Scientist: The target is a bacterial gluconate 2-dehydrogenase subunit 3 family protein: MEVLEPAEWDFLMCLARRIVPESSQLDPAGEAEFRAVITGALGARPAAVRRQIGILLKILRWAPVLRYGRPLDRLSPAKQIAALSWFQDGPVTLLRKGFWGLKAMVFMGYYGRAAGAQAVGWKPSFDGNAELERGAGR

The starting binder is a nanobody, numbered sequentially: QVQLVESGGGLVQAGGSLRLSCAASGISFSFDIMAWYRQDPGKQRALVARIEKDGTTYYDDSVKGRFTISRDNAKNTVHLQMNSLKPEDTAVYYCNAVDLKRLAKYWGQGTQVTVSS

Predicted complex (target, then binder):
Amino acid sequence: MEVLEPAEWDFLMCLARRIVPESSQLDPAGEAEFRAVITGALGARPAAVRRQIGILLKILRWAPVLRYGRPLDRLSPAKQIAALSWFQDGPVTLLRKGFWGLKAMVFMGYYGRAAGAQAVGWKPSFDGNAELERGAGR
Amino acid sequence: QVQLVESGGGLVQAGGSLRLSCAASGISFSFDIMAWYRQDPGKQRALVARIEKDGTTYYDDSVKGRFTISRDNAKNTVHLQMNSLKPEDTAVYYCNAVDLKRLAKYWGQGTQVTVSS
Repeated sequence: MEVLEPAEWDFLMCLARRIVPESSQLDPAGEAEFRAVITGALGARPAAVRRQIGILLKILRWAPVLRYGRPLDRLSPAKQIAALSWFQDGPVTLLRKGFWGLKAMVFMGYYGRAAGAQAVGWKPSFDGNAELERGAGR
Repeated sequence: QVQLVESGGGLVQAGGSLRLSCAASGISFSFDIMAWYRQDPGKQRALVARIEKDGTTYYDDSVKGRFTISRDNAKNTVHLQMNSLKPEDTAVYYCNAVDLKRLAKYWGQGTQVTVSS
């Protein structure tokens, strides 16, 4: 079952390297586990949720063109972090909620290889940004 | 404000032992995951060992059988007992803690471990 298109996976992995930089040290087996956890979680959800995730990934990828003239995955790491910080802490409520949901997915994929998915309580909705602490998650 | 403070690093001869400790302050809850990472110059941090709230552990293959991670949830501390140290274990070791409910991760400032031959 394909829960994300190849380009969506590529972009999600780009996000993961910024949100959890340690994920760049995963060997192929660890990366496969990362993808499997996310595939299982998305596969259990209605198709509308997968579509919402795809739309949000496109918004996050292309929104930085307005400020930097390039999509997120073509920015330097420093500009990628700046753009993601703006989504997380900026004025647009939908982007804050959406980014929190994607952050939860990345945390689930990286930390959930043991028991983290249950602890995260991942629900693919855009309600999540209210729990973030200022400066937390660096 | 959450802070993690490492201690126990230093210089040791190959074959020796060190015990790293990390204490968390500024919280009233136990972290879901505590871990030790290490970083060689010019490289990204790599996982050495992790321990979950229930005591479940995970070790990188390069340290399995030599290193032991443990935690005290009541004190919010994590320890790394490092035995049979090799020069290749020389690195800055970082304490890491993860709060999955808040999607937050925290890092200590690091402690240097140097293993001489």

Colleague: The structures and outcomes all come from a prediction model, not measurement, so real binding may differ.

Scientist: What about methionine in place of the binder's Arg50, with proline in place of Lys101?

Colleague: Arg50, in CDR2, hydrogen-bonds to the backbone of target Tyr111, despite sitting near the similarly charged Arg113. Lys101, in CDR3, grazes target Trp100. The design ranks far worse, with no reliable placement on the target. Methionine cannot replace that hydrogen bond and proline may distort the loop, so either could be responsible.

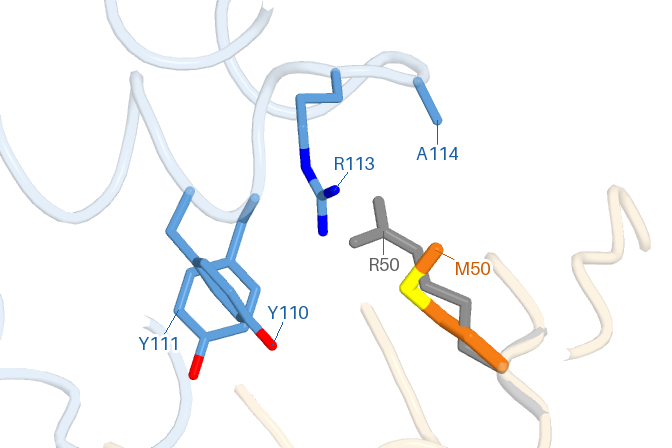
Methionine replacing Arg50, overlaid on the earlier pose near target Tyr111 and Arg113, with old side chains gray, new ones orange and target residues blue. The close-ups each come from a single predicted structure, whose polar contacts are dashed; the text goes by what most predictions agree on, which may be fewer bonds.

Scientist: And lysine in place of Glu52, with leucine in place of Tyr106?

Colleague: Glu52, in CDR2, rests on target Ala115 and hydrogen-bonds to its backbone, while Tyr106, in CDR3, has no consistent partner. Computed binding goes down sharply, and the pose is uncertain. A positive charge may be unwelcome beside the target loop carrying Arg113, though losing Tyr106 could also matter.

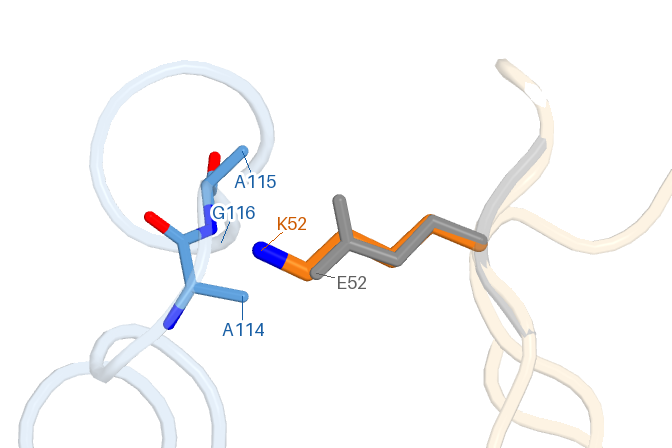
Lysine replacing Glu52, overlaid on the earlier pose near target Ala114, Ala115 and Gly116.

Scientist: How about tyrosine in place of Leu103 and tryptophan in place of Lys105?

Colleague: Both are in CDR3. Leu103 nestles against the target's helical residues Trp100, Lys103, Ala104 and Phe107, and its backbone hydrogen-bonds to that lysine. Lys105 lies against target Val20 and hydrogen-bonds to Ile19's backbone. The pair is predicted to be very harmful, leaving no trustworthy pose. The rings may fit poorly where leucine and lysine sit.

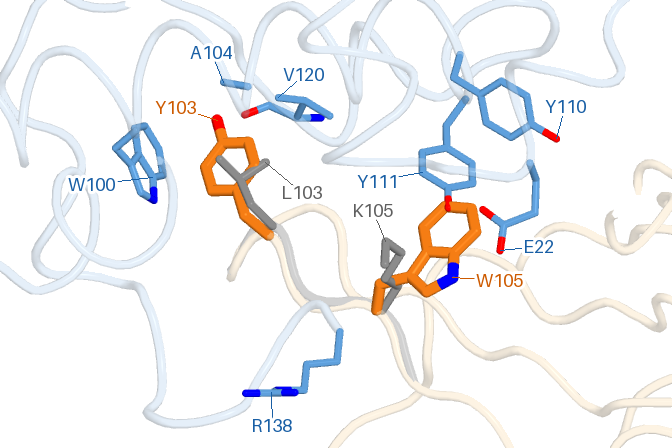
Tyrosine replacing Leu103 and tryptophan replacing Lys105, overlaid on the earlier pose near target Trp100 and Tyr111.

Scientist: What of tyrosine in place of Arg102 and phenylalanine in place of Lys105?

Colleague: Arg102, in CDR3, only brushes target Leu132 and Glu133, whereas Lys105 has its bond to Ile19. This is computed to be strongly unfavorable, and the model cannot place the binder confidently. Phenylalanine's side chain donates no hydrogen bond, a plausible cause, but two positive charges also disappear together.

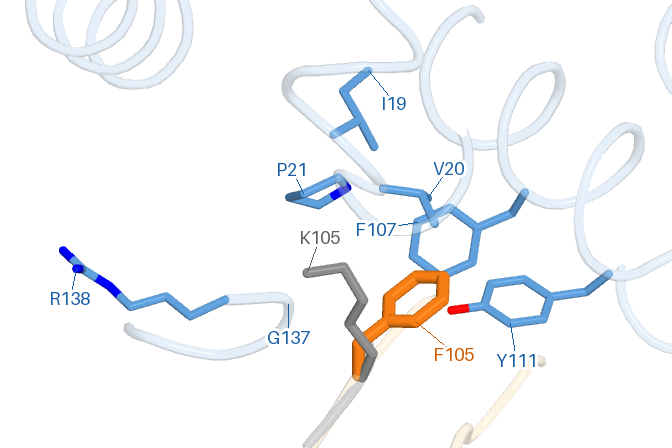
Phenylalanine replacing Lys105, overlaid on the earlier pose near target Ile19, Val20 and Phe107.

Scientist: Suppose we put isoleucine in place of Leu100 and methionine in place of Leu103?

Colleague: Leu100, in CDR3, contacts target Ala119 and Val120, and Leu103 sits by target Trp100 and Phe107. The design ranks much worse, with no dependable pose. Both substitutions are hydrophobic, which suggests that side-chain shape matters here too.

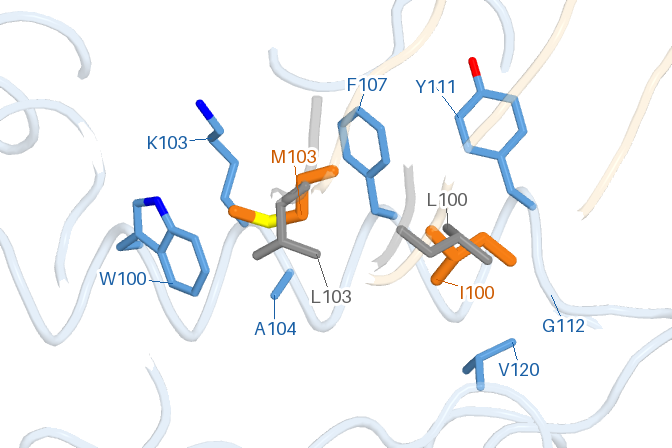
Isoleucine replacing Leu100 and methionine replacing Leu103, with target Trp100, Phe107 and Val120.

Scientist: And asparagine in place of Leu103, with serine in place of the binder's Ala104?

Colleague: Leu103 covers the target's Trp100 and Phe107 patch, while the neighboring alanine just reaches Phe107. Computed binding drops steeply, and no clear pose emerges. Polar side chains probably pay to shed water against this largely nonpolar surface.

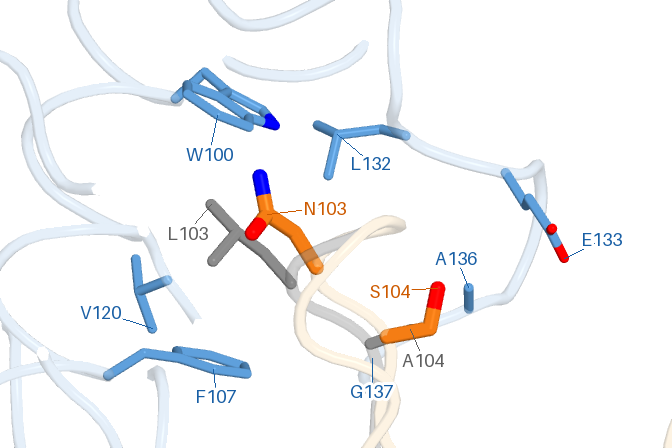
Asparagine replacing Leu103 and serine replacing Ala104, overlaid on the earlier pose near target Trp100 and Phe107.

Scientist: What about isoleucine in place of Leu100, with lysine in place of Arg102?

Colleague: Leu100 leans on target Ala119 and Val120, and Arg102 skims Leu132 and Glu133. Conservative as they look, the substitutions are predicted to be very harmful, and the placement is unreliable. Isoleucine at 100 now appears in two poor designs, so its branching near the backbone is suspect, though never tested alone.

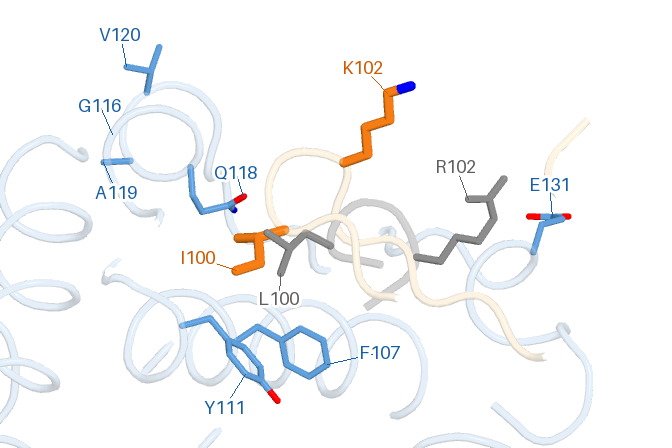
Isoleucine replacing Leu100 and lysine replacing Arg102, with target Ala119, Val120 and Glu131.

Scientist: How do isoleucine in place of Val98 and glycine in place of the binder's Ala104 fare?

Colleague: Val98, in CDR3, sits against target Phe107 and Tyr111, and the alanine lightly meets Phe107. The design ranks far worse and lacks a convincing pose. Isoleucine might crowd the rings, or glycine might loosen the loop.

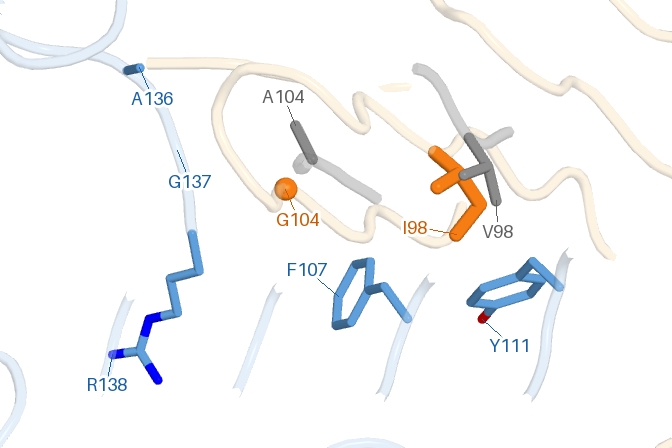
Isoleucine replacing Val98 and glycine replacing Ala104, with target Phe107 and Tyr111.

Scientist: And serine in place of Thr56, with leucine in place of the binder's Ala104?

Colleague: Thr56, in CDR2, makes no lasting contact, and the alanine has only its light touch on target Phe107. The pair is computed to be favorable and replaces the starting design as the running best. Ser56 has no steady partner either, while Leu104 grazes target Lys103 and Phe107. Extra nonpolar bulk may help, but such faint contacts hardly explain the gain.

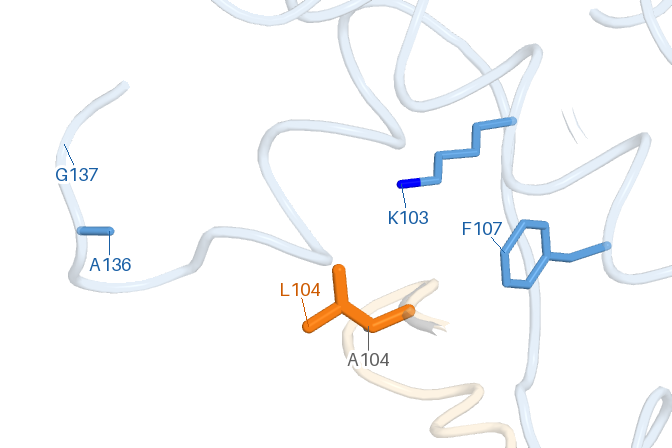
Leucine replacing Ala104, with target Lys103 and Phe107.

Scientist: From there, what about alanine in place of Glu52 and methionine in place of Leu100?

Colleague: In the running best, Glu52 merely brushes target Ala114 and Gly116, and Leu100 contacts Tyr111 and Val120. Computed binding goes up, so both substitutions are carried forward. Met100 lies against target Phe107, Val120 and Trp122, while Ala52 grazes Ala119. The binder's Ile33 also reaches Val120, and its Gln44 hydrogen-bonds to Ser24 and Gln25. Flexible, unbranched methionine may fit among the rings better, though alanine could share the credit.

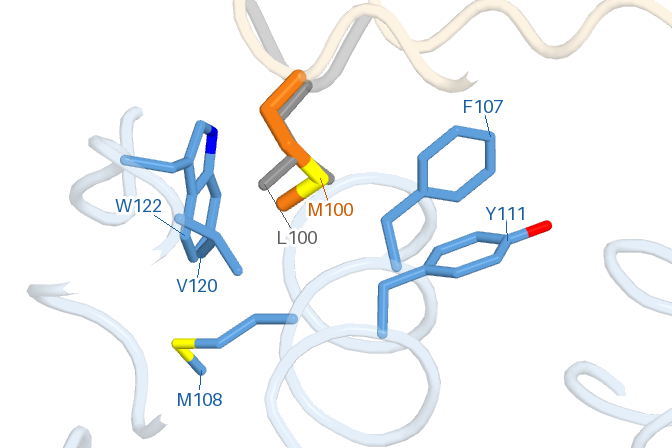
Methionine replacing Leu100, with the old binder overlaid on the new pose near target Phe107, Val120 and Trp122.

Scientist: What happens with alanine in place of Asp32 and serine in place of Ile33?

Colleague: These CDR1 residues both touch target Val120, and Ile33 also meets Tyr111. The design ranks far below the running best, with no reliable pose. Shrinking both probably strips nonpolar contact from that surface.

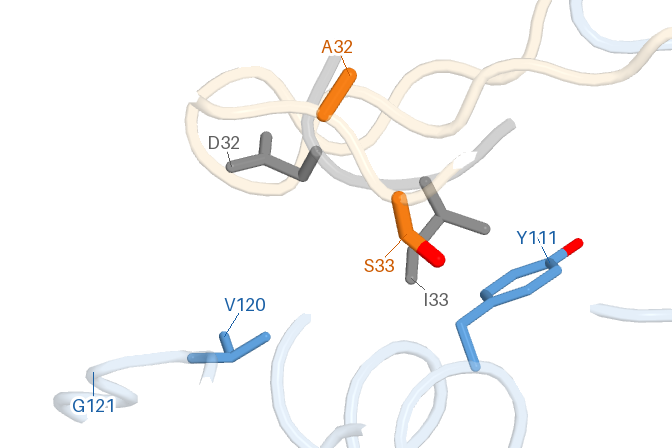
Alanine replacing Asp32 and serine replacing Ile33, with target Tyr111 and Val120.

Scientist: And isoleucine in place of Val98, with glutamine in place of Lys105?

Colleague: Val98 contacts target Phe107 and Tyr111. Lys105 bonds to Ile19's backbone and runs along Val20 and Phe107. This is computed to be highly unfavorable. Ile98 keeps valine's partners, but Gln105 trades lysine's contacts for a hydrogen bond to Tyr111, and the binder's framework Tyr37 loses its bond to target Tyr110. Those lost contacts are a likely cause, although isoleucine is not cleared.

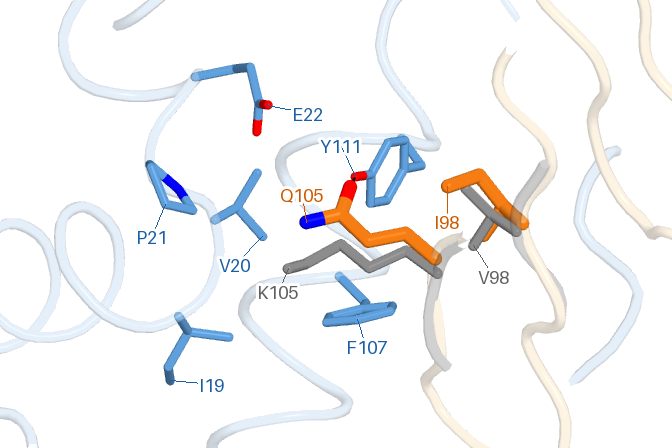
Isoleucine replacing Val98 and glutamine replacing Lys105, with target Ile19, Phe107 and Tyr111.

Scientist: How about phenylalanine in place of Tyr58 and asparagine in place of Lys105?

Colleague: Tyr58, in CDR2, rests on target Ala114, and Lys105 reaches Ile19, Val20 and Phe107. Computed binding goes down. Phe58 still meets Ala114, while Asn105, like glutamine, switches to bonding with Tyr111. Lysine's long chain and charged tip seem better suited to reaching the Ile19 backbone.

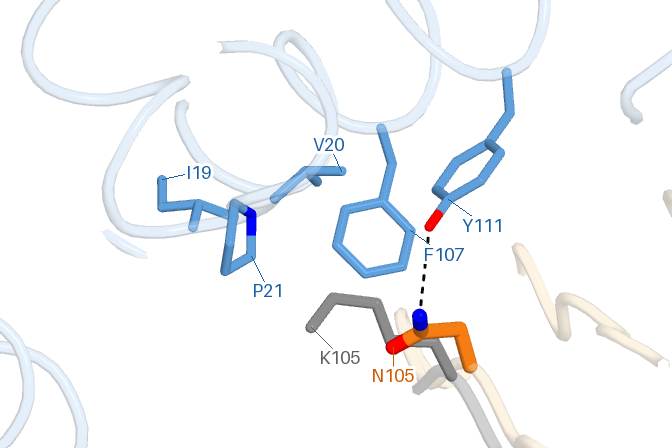
Asparagine replacing Lys105, with target Ile19, Val20 and Tyr111.

Scientist: What of phenylalanine in place of Ser56 and proline in place of Arg102?

Colleague: Ser56 now skims target Ala115 and Ala119, and Arg102 lies against Glu131, forming a salt bridge. The pair is predicted to be severely harmful, and the pose becomes uncertain. Proline cannot make that bridge and may bend CDR3, while phenylalanine may crowd the target's alanines.

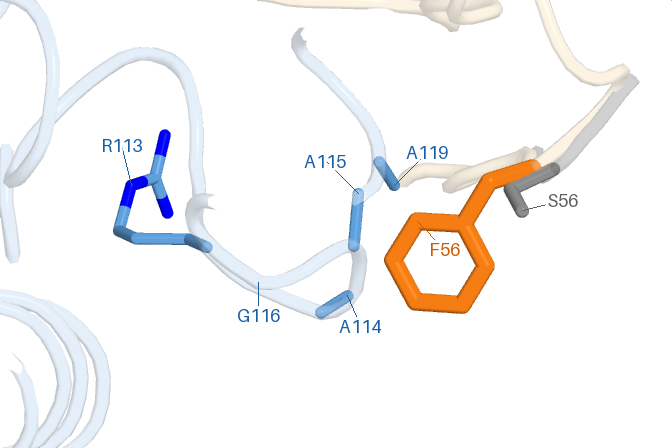
Phenylalanine replacing Ser56, overlaid on the earlier pose near target Ala115 and Ala119.

Scientist: And asparagine in place of Ser56, with aspartate in place of Tyr58?

Colleague: Ser56 has light contact with target Ala115 and Ala119, and Tyr58 leans on Ala114. The design ranks better and becomes the running best. Both new residues contact Ala115, and Asp58 hydrogen-bonds to its backbone. The binder's Ile33 shifts from Val120 to Ala119, and its Gln44 loses the bonds to Ser24 and Gln25. Short polar side chains may suit this loop's exposed backbone, though neither is tested separately.

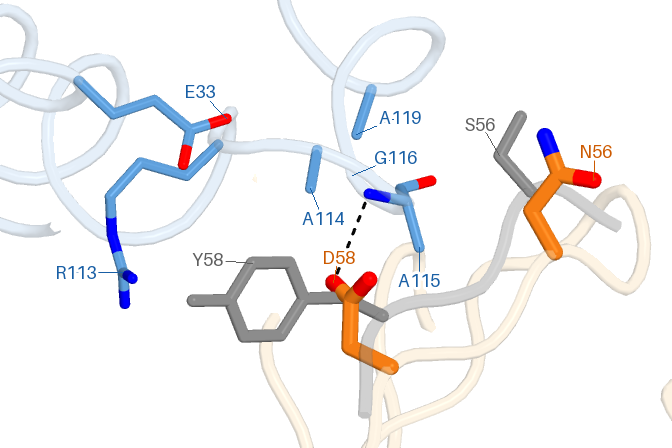
Asparagine replacing Ser56 and aspartate replacing Tyr58, with target Arg113, Ala114 and Ala115.

Scientist: Suppose we put lysine in place of Leu103 and glutamate in place of Leu104?

Colleague: Leu103 still sits against target Trp100, Lys103, Ala104 and Phe107, with Leu104 at the patch's edge. Computed binding falls a long way, without a credible pose. Charges probably suit this hydrophobic patch poorly, and the new lysine may repel the target's own.

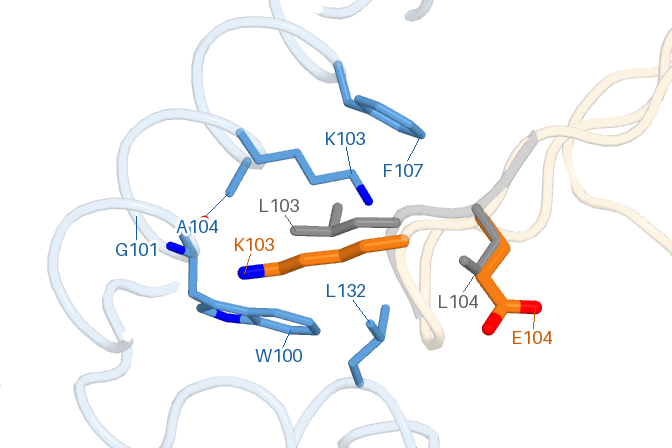
Lysine replacing Leu103 and glutamate replacing Leu104, overlaid on the earlier pose near target Trp100, Lys103 and Phe107.

Scientist: What about leucine in place of Ile33 and proline in place of Asp54?

Colleague: Ile33 touches target Tyr111 and Ala119, and Asp54, in CDR2, touches Gln118. The pair is predicted to be harmless but no improvement, so the running best stays. Leu33 keeps only Tyr111, Pro54 has no steady partner, and the binder's Gln44 picks up target Pro21. The lost contacts seem dispensable or offset.

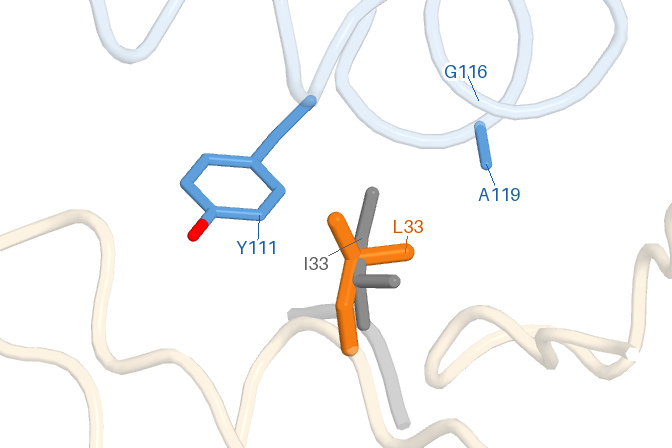
Leucine replacing Ile33, with target Tyr111 and Ala119.

Scientist: Which design is best overall?

Colleague: The one carrying Ala52, Asn56, Asp58, Met100 and Leu104, which ranks far better than the start and has a confidently predicted interface: QVQLVESGGGLVQAGGSLRLSCAASGISFSFDIMAWYRQDPGKQRALVARIAKDGNTDYDDSVKGRFTISRDNAKNTVHLQMNSLKPEDTAVYYCNAVDMKRLLKYWGQGTQVTVSS

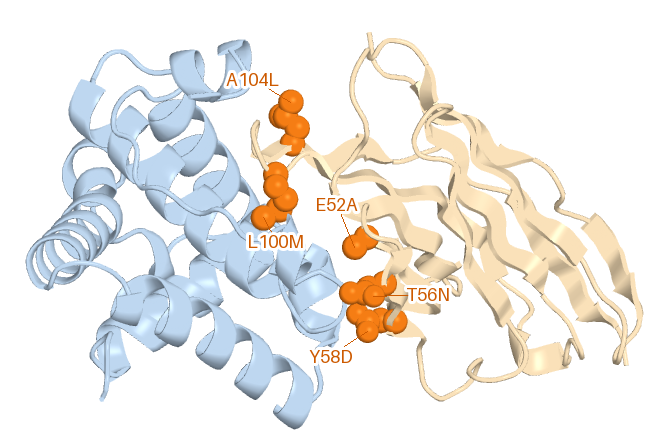
The final complex, with the target pale blue, the binder pale orange and side chains differing from the start as orange spheres.

Scientist: So what does this target want from a binder?

Colleague: The predictions favor nonpolar cover for the target's Trp100, Phe107 and Tyr111. On the binder, that means leucine at 103, valine at 98, methionine at 100, leucine alongside at 104, and isoleucine or leucine at 33. They also favor Lys105 bonding to the target's Ile19 backbone, Arg50 to the Tyr111 and Arg113 backbone, and Tyr37 to Tyr110. Facing target Ala115, short polar residues at 56 and 58 do well, with a small one at 52.

The predictions argue against replacing Leu103, Lys105 or Arg102, putting isoleucine at 98 or 100, adding lysine at 52, and introducing proline or glycine at the CDR3 positions tried. Every substitution comes paired with another, so these preferences for individual positions remain inferences.